Student: The target is the POTRA domain of cell division protein DivIB from Streptococcus pyogenes serotype M2: SKKKEFSVRGNHQTNLDELIKASKVKASDYWLTLLISPGQYERPILRTIPWVKSVHLSYHFPNHFLFNVIEF

The starting antibody Fv, numbered sequentially along each chain, is: VH: QVQLQQSGPRLVRPSQTLSLTCAISGDSVSDDSHIWSWIRQSPSRGLEWLGRTVFLPNIPNKYAVSVESRITVNPDTSRNQFTLQLNSVTPEDTALYYCARIDPSETPGGAFDYWGQGTLVTVSS VL: QSALTQPASVSGSPGQSITISCTGTSSDVGGYYFLHWYQQHPDKAPKVLLYETSNRPSGVSSRFSGSKSGNTASLTISGLQAEDQADYHCQSVLYGFISVFGGGTKLTVL

Co-folded model of the target and the binder:
């Protein structure tokens, strides 16, 4: 699978490392899975981090993924 | 050079199953970065996306709500092709059918970069 | 998911500029999702004209431009030429790479 790079926007209490861990994303995951099925990574964040109101995982060509977060 | 070559019948009777094949050259149906789709076109409804398959573990196919109860799309790695099966057809399924590819690593945002030549399928008694 | 709304036909004379609209909702055209345009000549498959609203693939003339405002995307063709006579389709790519197309617009060059 292709290398994946992550960043975060909209966070105040939450940092990128916490989001990556909560998402359950692994280095071995196929990058296309993040693109076509981002919900499987978004839902565990919502279940794990109570101050996250919403999260959307968006794609930036060619291999960058952005966690767009709204906190309470 | 990627080419998508379609085959299948041109006439199908109502209530039967429409089956089409899209053979791939210059690419692999099992490429874990590519999305394989079926699209149809009629004068009354224009282009209509029907569904897509990906060759990824534990990722189900997605289909348009209008056909999801009747459609199956299957990859065939041994023949490097993918198929469309549409059950219980009616005359409203008469259309020009296309297979098409998305390669997000080349065309960001999910645009279809290669299309088959089209197969005109008539559903009539 | 309902088809995106496009005018059924548009016409113009050589050298003129024309605009084709593609209207959806905040759940597709107006949301986070991607919007593309295709050109289709008679008896041929569609080909990508513009991707992600306004980007031109290699080989597409700068006469073709795109924009998006609210729930409406627009394709503009400047300096209209005879070979521009074709069908034009918009596509919204939704969450999960589900696609929705517009009804298509037939452009006639007078």
């Amino acid at each position: 699978s292709k290398k994946k790079e992550f960043s975060v926007r909209g966070n105040h209490q939450t940092n990128l490392d916490e989001l990556i861990k909560a998402s359950k994303v692994k280095a071995s995951d196929y990058w296309l899975t993040l693109l076509i099925s981002p919900g499987q990574y978004e839902r565990p964040i919502l279940r794990t981090i109570p101050w996250v109101k919403s999260v959307h995982l968006s794609y930036h060509f060619p291999n960058h993924f952005l966690f767009n977060v709204i906190e309470f | 050079q990627v080419q998508l070559q379609q085959s299948g019948p041109r006439l199908v009777r109502p209530s039967q199953t429409l089956s089409l094949t899209c053979a791939i050259s210059g690419d692999s149906v099992s490429d874990d970065s590519h999305i394989w789709s079926w699209i149809r076109q009629s004068p009354s409804r224009g282009l209509e996306w029907l569904g897509r398959t990906v060759f990824l573990p534990n990722i189900p196919n997605k289909y348009a709500v209008s056909v999801e109860s009747r459609i199956t799309v299957n990859p065939d790695t041994s023949r490097n092709q993918f198929t469309l099966q549409l059950n219980s057809v009616t005359p409203e399924d008469t259309a020009l059918y296309y297979c098409a590819r998305i390669d997000p690593s080349e065309t960001p945002g999910g645009a279809f970069d290669y299309w088959g030549q089209g197969t005109l399928v008539t559903v009539s008694s | 998911q309902s088809a995106l709304t496009q005018p059924a036909s548009v016409s113009g004379s050589p050298g003129q500029s024309i605009t084709i609209s593609c209207t959806g909702t905040s759940s597709d055209v107006g949301g986070y999702y991607f919007l593309h345009w295709y050109q289709q000549h008679p008896d041929k498959a569609p080909k990508v004209l513009l991707y992600e609203t306004s980007n031109r693939p290699s080989g597409v003339s700068s006469r073709f431009s795109g924009s998006k405002s609210g729930n409406t995307a627009s394709l503009t063709i400047s300096g209209l030429q005879a070979e521009d006579q074709a069908d034009y389709h918009c596509q919204s790519v939704l969450y999960g790479f589900i696609s929705v197309f517009g009804g298509g617009t037939k452009l006639t060059v007078l």

Tutor: None of these binders has been made or tested, so all structures and outcomes are predictions.

Student: The first step combines VH Leu56→Tyr, Pro104→Phe, Ser105→Phe and Glu106→Leu. On the target, the leucine touches Tyr30, Leu32 and Thr33, and the proline Trp31 and Leu35; the other two make only glancing contact. What happens?

Tutor: Predicted affinity falls sharply, and the model cannot place the antibody reliably. Three new aromatic rings may crowd the interface, but no single mutation can be blamed.

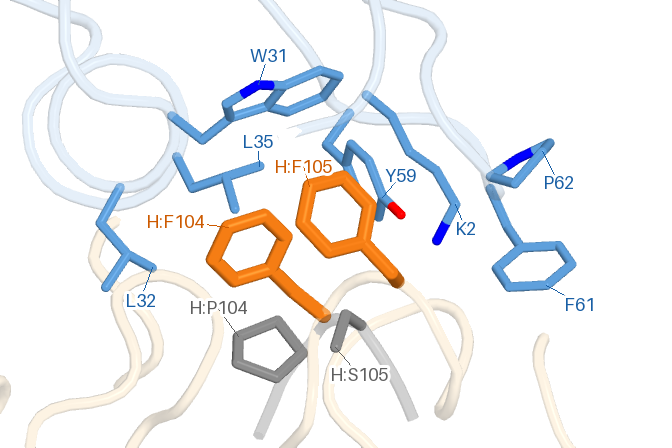
VH Pro104→Phe and Ser105→Phe near target Trp31, Leu35 and Phe61, with old side chains gray, new ones orange and target residues blue. Dashes in these pictures mark polar contacts in a single prediction; a bond that most other predictions lack is treated as absent in the text.

Student: Back on the starting design, what about VL Phe97→Ile? This CDR-L3 ring rests against target Leu35 and Ile36.

Tutor: It comes out behind in the prediction. Isoleucine keeps only Leu35, and VL Tyr95 loses its hydrogen bond to the target's Gly39 backbone. The shorter, branched side chain probably cannot span both helix residues.

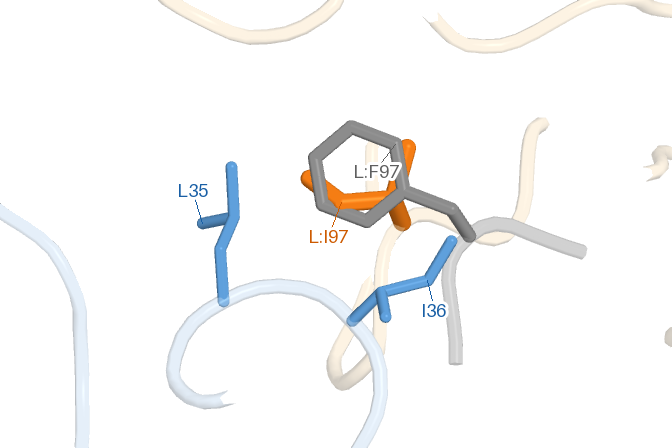
VL Phe97→Ile beside target Leu35 and Ile36.

Student: And VL Phe97→Met with VL Gly31→Lys, where the glycine has no steady contact?

Tutor: The prediction is about level, so the baseline stays. Methionine reaches both Leu35 and Ile36 of the target, suggesting that a long, flexible hydrophobic chain can replace the ring. The lysine just brushes target His56.

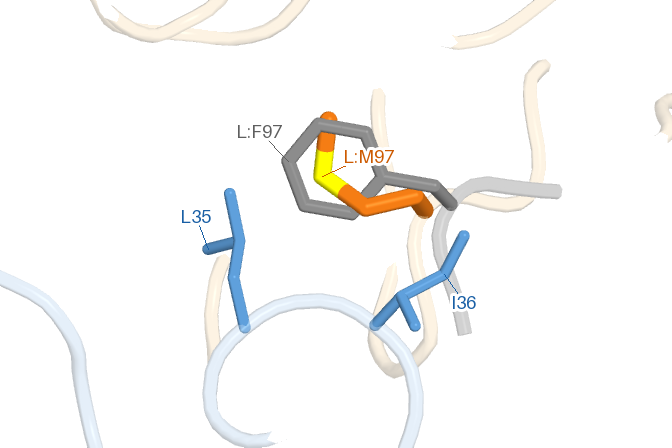
VL Phe97→Met beside target Leu35 and Ile36.

Student: Suppose VL Gly31→Lys is paired instead with VH Glu106→Asp, whose glutamate grazes target Phe61?

Tutor: Predicted affinity hardly moves. Neither new residue holds a contact with the target, which may be why.

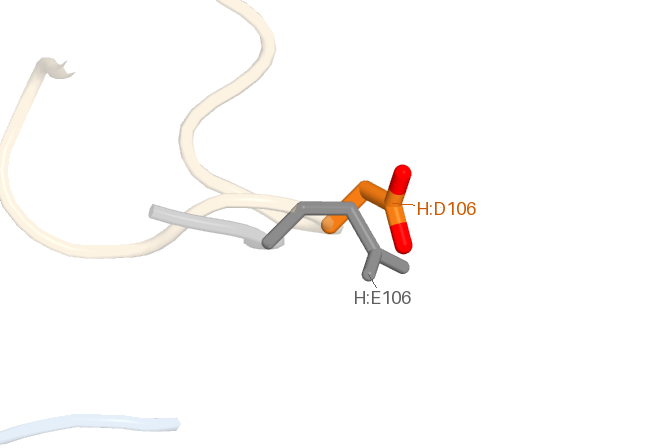
VH Glu106→Asp, with no target residue close enough to draw.

Student: The next step combines VL Gly31→Lys and Phe97→Met with VH Glu106→Asp and Ile102→Thr. That CDR-H3 isoleucine has no lasting target contact.

Tutor: This is a predicted gain, and all four mutations enter the baseline. The methionine again covers target Leu35 and Ile36, the lysine and aspartate make marginal contact, and the threonine makes none, so contacts don't explain the result. VH Thr102 is the only untried ingredient and might alter the loop's shape, but it may depend on the others.

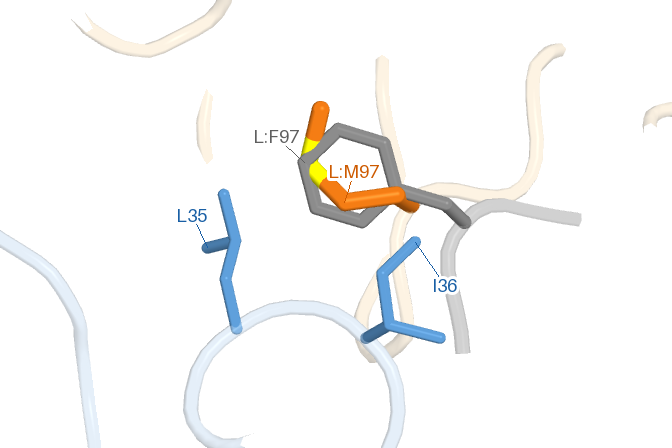
VL Phe97→Met with target Leu35 and Ile36.

Student: What about VH Gly109→Thr and Gly110→Thr? Neither CDR-H3 glycine steadily touches the target.

Tutor: Predicted affinity rises, and both are carried forward. VH Thr109 lies against target Phe61, VH Thr110 grazes target Leu35, and VH Pro104 regains a contact with target Trp31 lost in the previous step. Threonine adds surface and restricts the backbone more than glycine does, so the pair may both fill space and steady the loop.

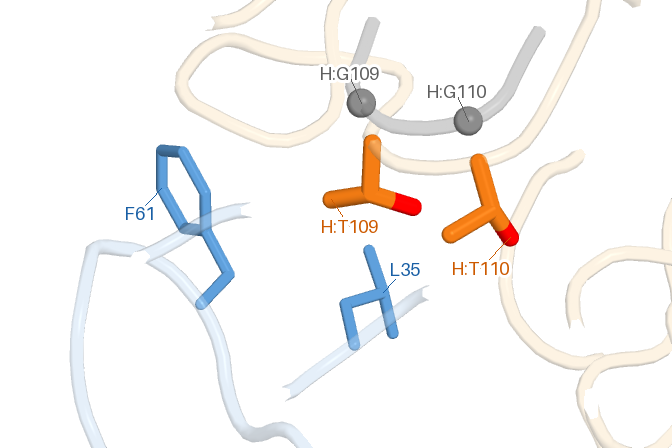
VH Gly109→Thr and Gly110→Thr near target Leu35 and Phe61.

Student: VH Arg52, in CDR-H2, leans on target Ile36. How does Arg52→Phe fare?

Tutor: It is more likely to bind, by the model, and becomes the baseline. Phenylalanine keeps that contact, and VH Lys62 in the framework gains a hydrogen bond to the backbone of target Ile36. A nonpolar ring probably suits this greasy spot better than a charged group that is costly to remove from water.

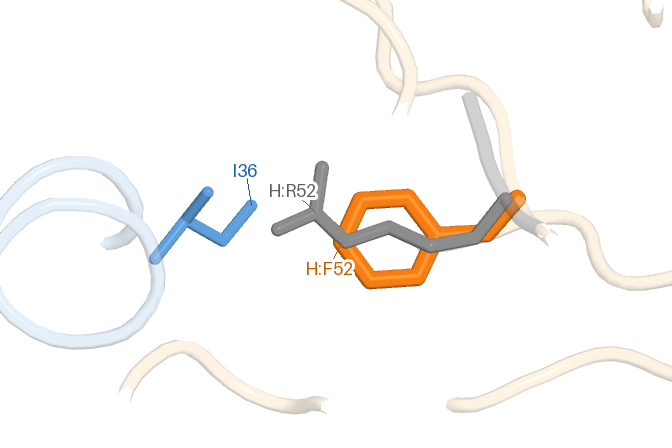
VH Arg52→Phe beside target Ile36.

Student: VH Leu56 now touches target Tyr30 and Leu32. What does Leu56→Gln do?

Tutor: It brings a large predicted loss. Glutamine hydrogen-bonds to Tyr30 but leaves Leu32, while VH Asp32 and Pro57 both lose target Tyr30. The polar bond apparently cannot repay the disturbed hydrophobic packing.

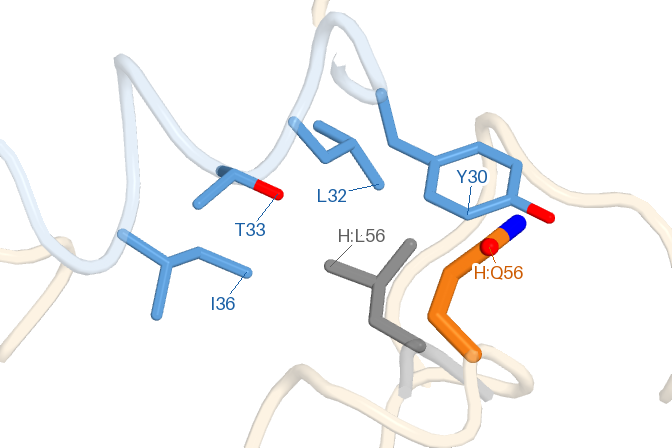
VH Leu56→Gln among target Tyr30, Leu32, Thr33 and Ile36.

Student: And VH Leu56→Trp, at the same spot?

Tutor: That also falls behind in the prediction, though less severely. Tryptophan keeps target Tyr30 but misses Leu32, and VH Ile35 and Val54 come off target Ile36. Fit seems to matter here as well as hydrophobicity.

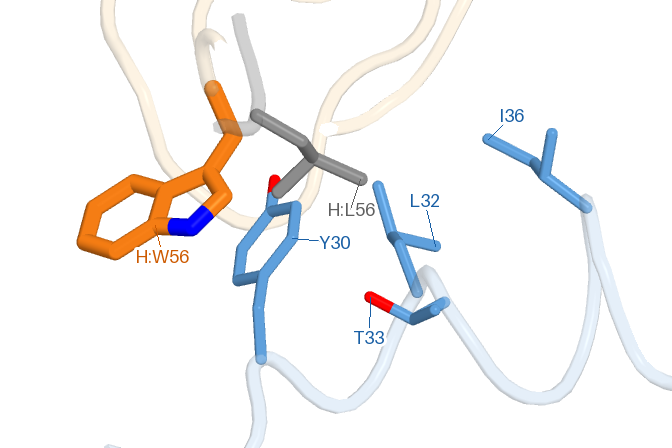
VH Leu56→Trp among target Tyr30, Leu32, Thr33 and Ile36.

Student: Next come VL Lys31→Ser and Tyr95→Asn. The lysine has no steady contact, while the tyrosine touches target Pro38 and hydrogen-bonds to Glu42 and the Gly39 backbone.

Tutor: Predicted binding is roughly unchanged, and the baseline stands. The serine stays clear of the target, and the asparagine only skims Pro38 and His56. The contacts don't explain why losing those hydrogen bonds costs so little; perhaps water replaces them readily.

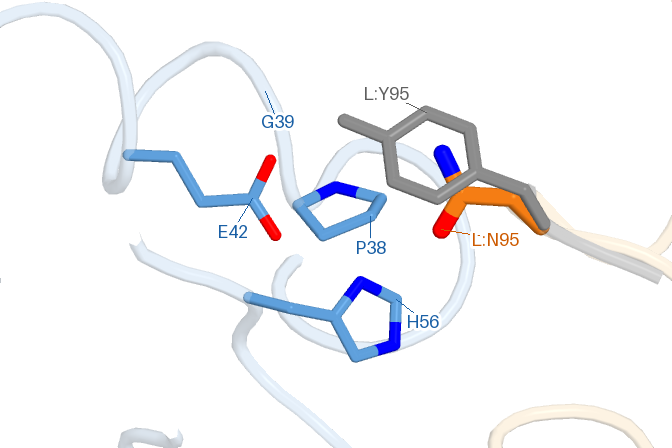
VL Tyr95→Asn near target Pro38, Gly39, Glu42 and His56.

Student: What about VH Ile35→Leu, in CDR-H1, where isoleucine meets target Leu32 and Ile36?

Tutor: The model rates it about the same, so isoleucine stays. Leucine preserves both contacts, as might be expected from its similar size and chemistry.

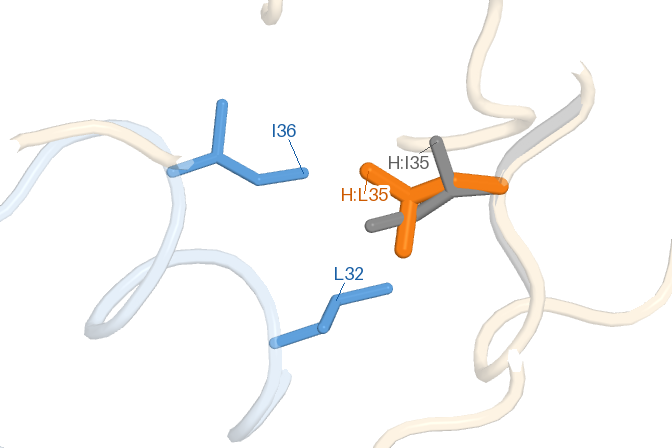
VH Ile35→Leu beside target Leu32 and Ile36.

Student: Now take VH Ser33→Ala and Phe52→Arg with VL Pro57→Ala and Val93→Ala. The serine hydrogen-bonds to target Lys2, the phenylalanine touches target Ile36, and the VL pair has no steady contact.

Tutor: Predicted affinity falls. VH Ala33 cannot keep the hydrogen bond, and although the arginine still reaches Ile36, VH Lys62 loses its bond to that target residue. Undoing the favorable VH mutation at 52 likely contributes, but the four effects aren't separated.

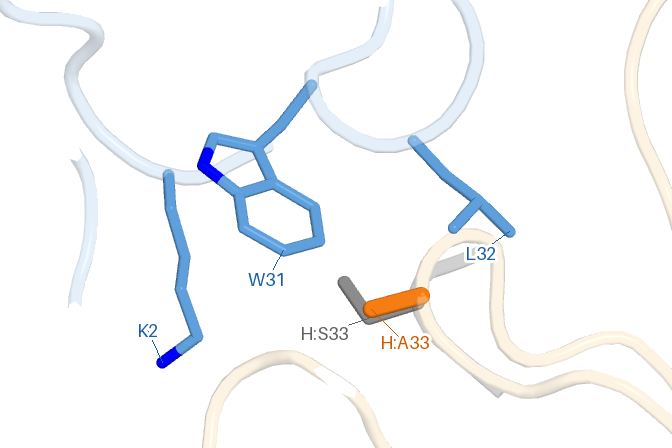
VH Ser33→Ala near target Lys2, Trp31 and Leu32.

Student: How about VH Ser33→Glu with VL Tyr95→Ile, replacing the hydrogen-bond partners of target Lys2 and Glu42?

Tutor: The pair is less likely to bind, by the model. The glutamate forms a salt bridge with target Lys2 and a hydrogen bond to Trp31. The isoleucine trades the tyrosine's contacts for target His56, and VL Met97 loses target Ile36. Those losses may outweigh the salt bridge, or partly burying the glutamate may itself be costly.

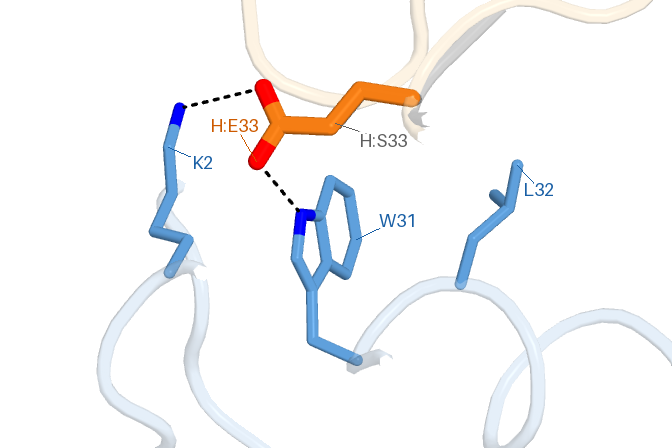
VH Ser33→Glu near target Lys2, Trp31 and Leu32.

Student: Another step joins VH Phe52→Met and Ser105→Val to VL Lys31→Gln and Glu52→Trp. On the target, the phenylalanine touches Ile36, the serine Lys2 and Trp31, and the glutamate grazes Phe61; the lysine is free.

Tutor: It comes out far behind in the prediction. The methionine keeps Ile36, the valine keeps Trp31 and the tryptophan settles against Phe61. However, VH Thr107 loses target Phe61, and VH Pro104 loses target Trp31 and its backbone hydrogen bond to target Tyr59. The added bulk may displace CDR-H3, though the responsible mutation is unclear.

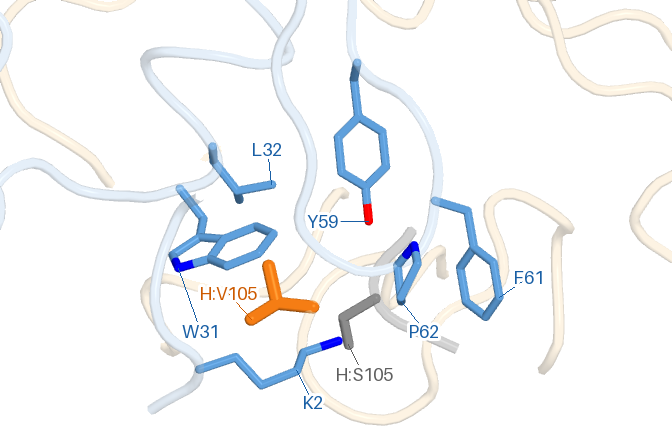
VH Ser105→Val near target Lys2, Trp31, Tyr59 and Phe61.

Student: What of VH Leu56→Gln, Ile59→Asn and Asp106→Met with VL Lys31→Val? The leucine touches target Tyr30 and Leu32, the isoleucine target Thr33, and the others little or nothing.

Tutor: That is a predicted loss. The glutamine keeps both of leucine's partners this time, and both new amides hydrogen-bond to Thr33, yet VH Ile35 again loses target Ile36. Polar groups may fit poorly beside this largely hydrophobic patch even when they find partners.

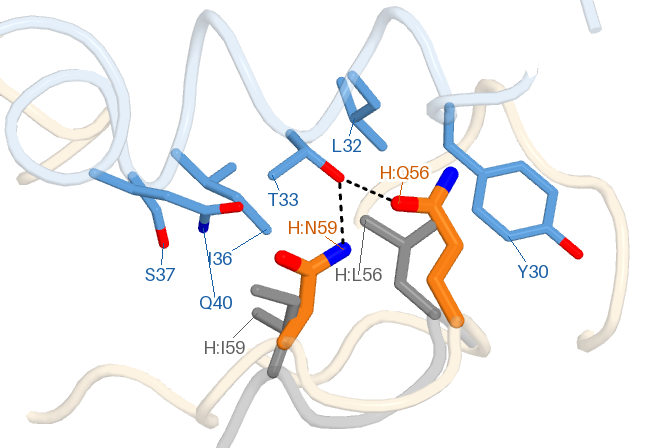
VH Leu56→Gln and Ile59→Asn near target Tyr30, Leu32, Thr33 and Ile36.

Student: VH Pro57 sits against target Tyr30. What follows from Pro57→Ile?

Tutor: There is no clear predicted change, so proline remains. Isoleucine only brushes Tyr30, but new contacts from VH Val54 to target Leu32 and VH Ile59 to target Ile36 may compensate.

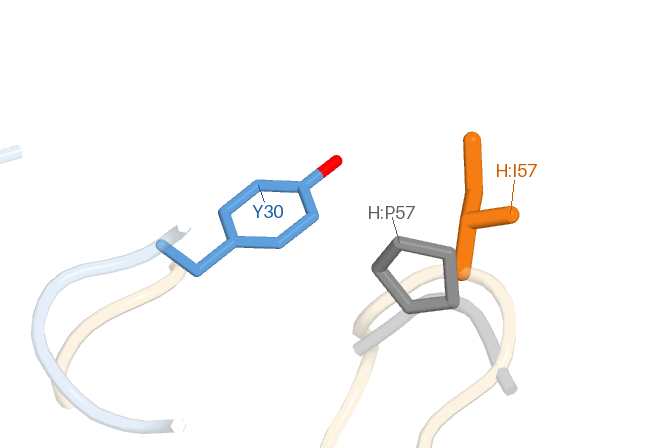
VH Pro57→Ile beside target Tyr30.

Student: And VH Pro57→Val together with VL Glu52→Met, at the edge of target Phe61?

Tutor: Predicted affinity drops steeply. The valine loses target Tyr30, while the methionine gains a firmer contact with Phe61. The contacts don't account for so large a drop. Since isoleucine is tolerated at VH 57, the VL mutation is suspect, but it is never tried alone.

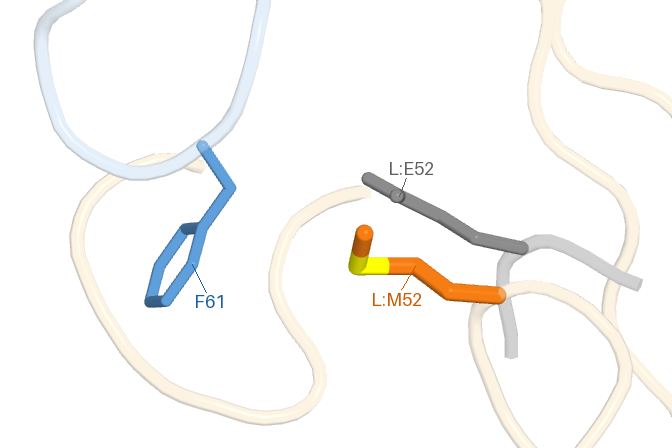
VL Glu52→Met beside target Phe61.

Student: Which design is best overall?

Tutor: The baseline reached with VH Arg52→Phe, which is far ahead of the start in the prediction and has a confidently modelled interface. It also carries VH Ile102→Thr, Glu106→Asp, Gly109→Thr and Gly110→Thr, plus VL Gly31→Lys and Phe97→Met.

Its sequence is: VH: QVQLQQSGPRLVRPSQTLSLTCAISGDSVSDDSHIWSWIRQSPSRGLEWLGFTVFLPNIPNKYAVSVESRITVNPDTSRNQFTLQLNSVTPEDTALYYCARTDPSDTPTTAFDYWGQGTLVTVSS VL: QSALTQPASVSGSPGQSITISCTGTSSDVGKYYFLHWYQQHPDKAPKVLLYETSNRPSGVSSRFSGSKSGNTASLTISGLQAEDQADYHCQSVLYGMISVFGGGTKLTVL

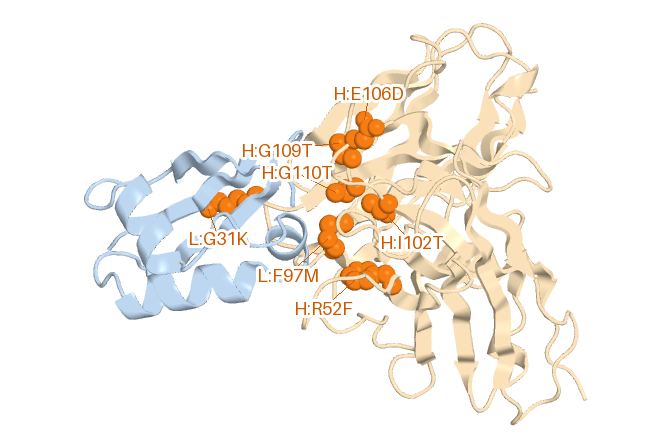
The final complex, with the target pale blue, the binder pale orange and side chains that differ from the start as orange spheres.

Student: So what does this target want from a binder?

Tutor: The predictions favor well-fitted nonpolar side chains over the target's helical Leu32, Leu35 and Ile36 and nearby Tyr30. That means leucine at VH 56, phenylalanine at VH 52, isoleucine or leucine at VH 35, and methionine or phenylalanine at VL 97. In CDR-H3, they favor a loop with VH Pro104 against target Trp31 and Tyr59, and threonines at VH 109 and 110 near target Phe61 and Leu35. VL 31, VL 95 and VH 57 each tolerate some change.

They disfavor glutamine or tryptophan at VH 56, arginine at VH 52 and isoleucine at VL 97. Replacing VH Ser33, putting aromatics at VH 104 and 105, and making VL Glu52 hydrophobic also look risky, though that evidence comes only from combined mutations. An extra hydrogen bond or salt bridge brings no predicted gain in the variants that lose hydrophobic packing along with it.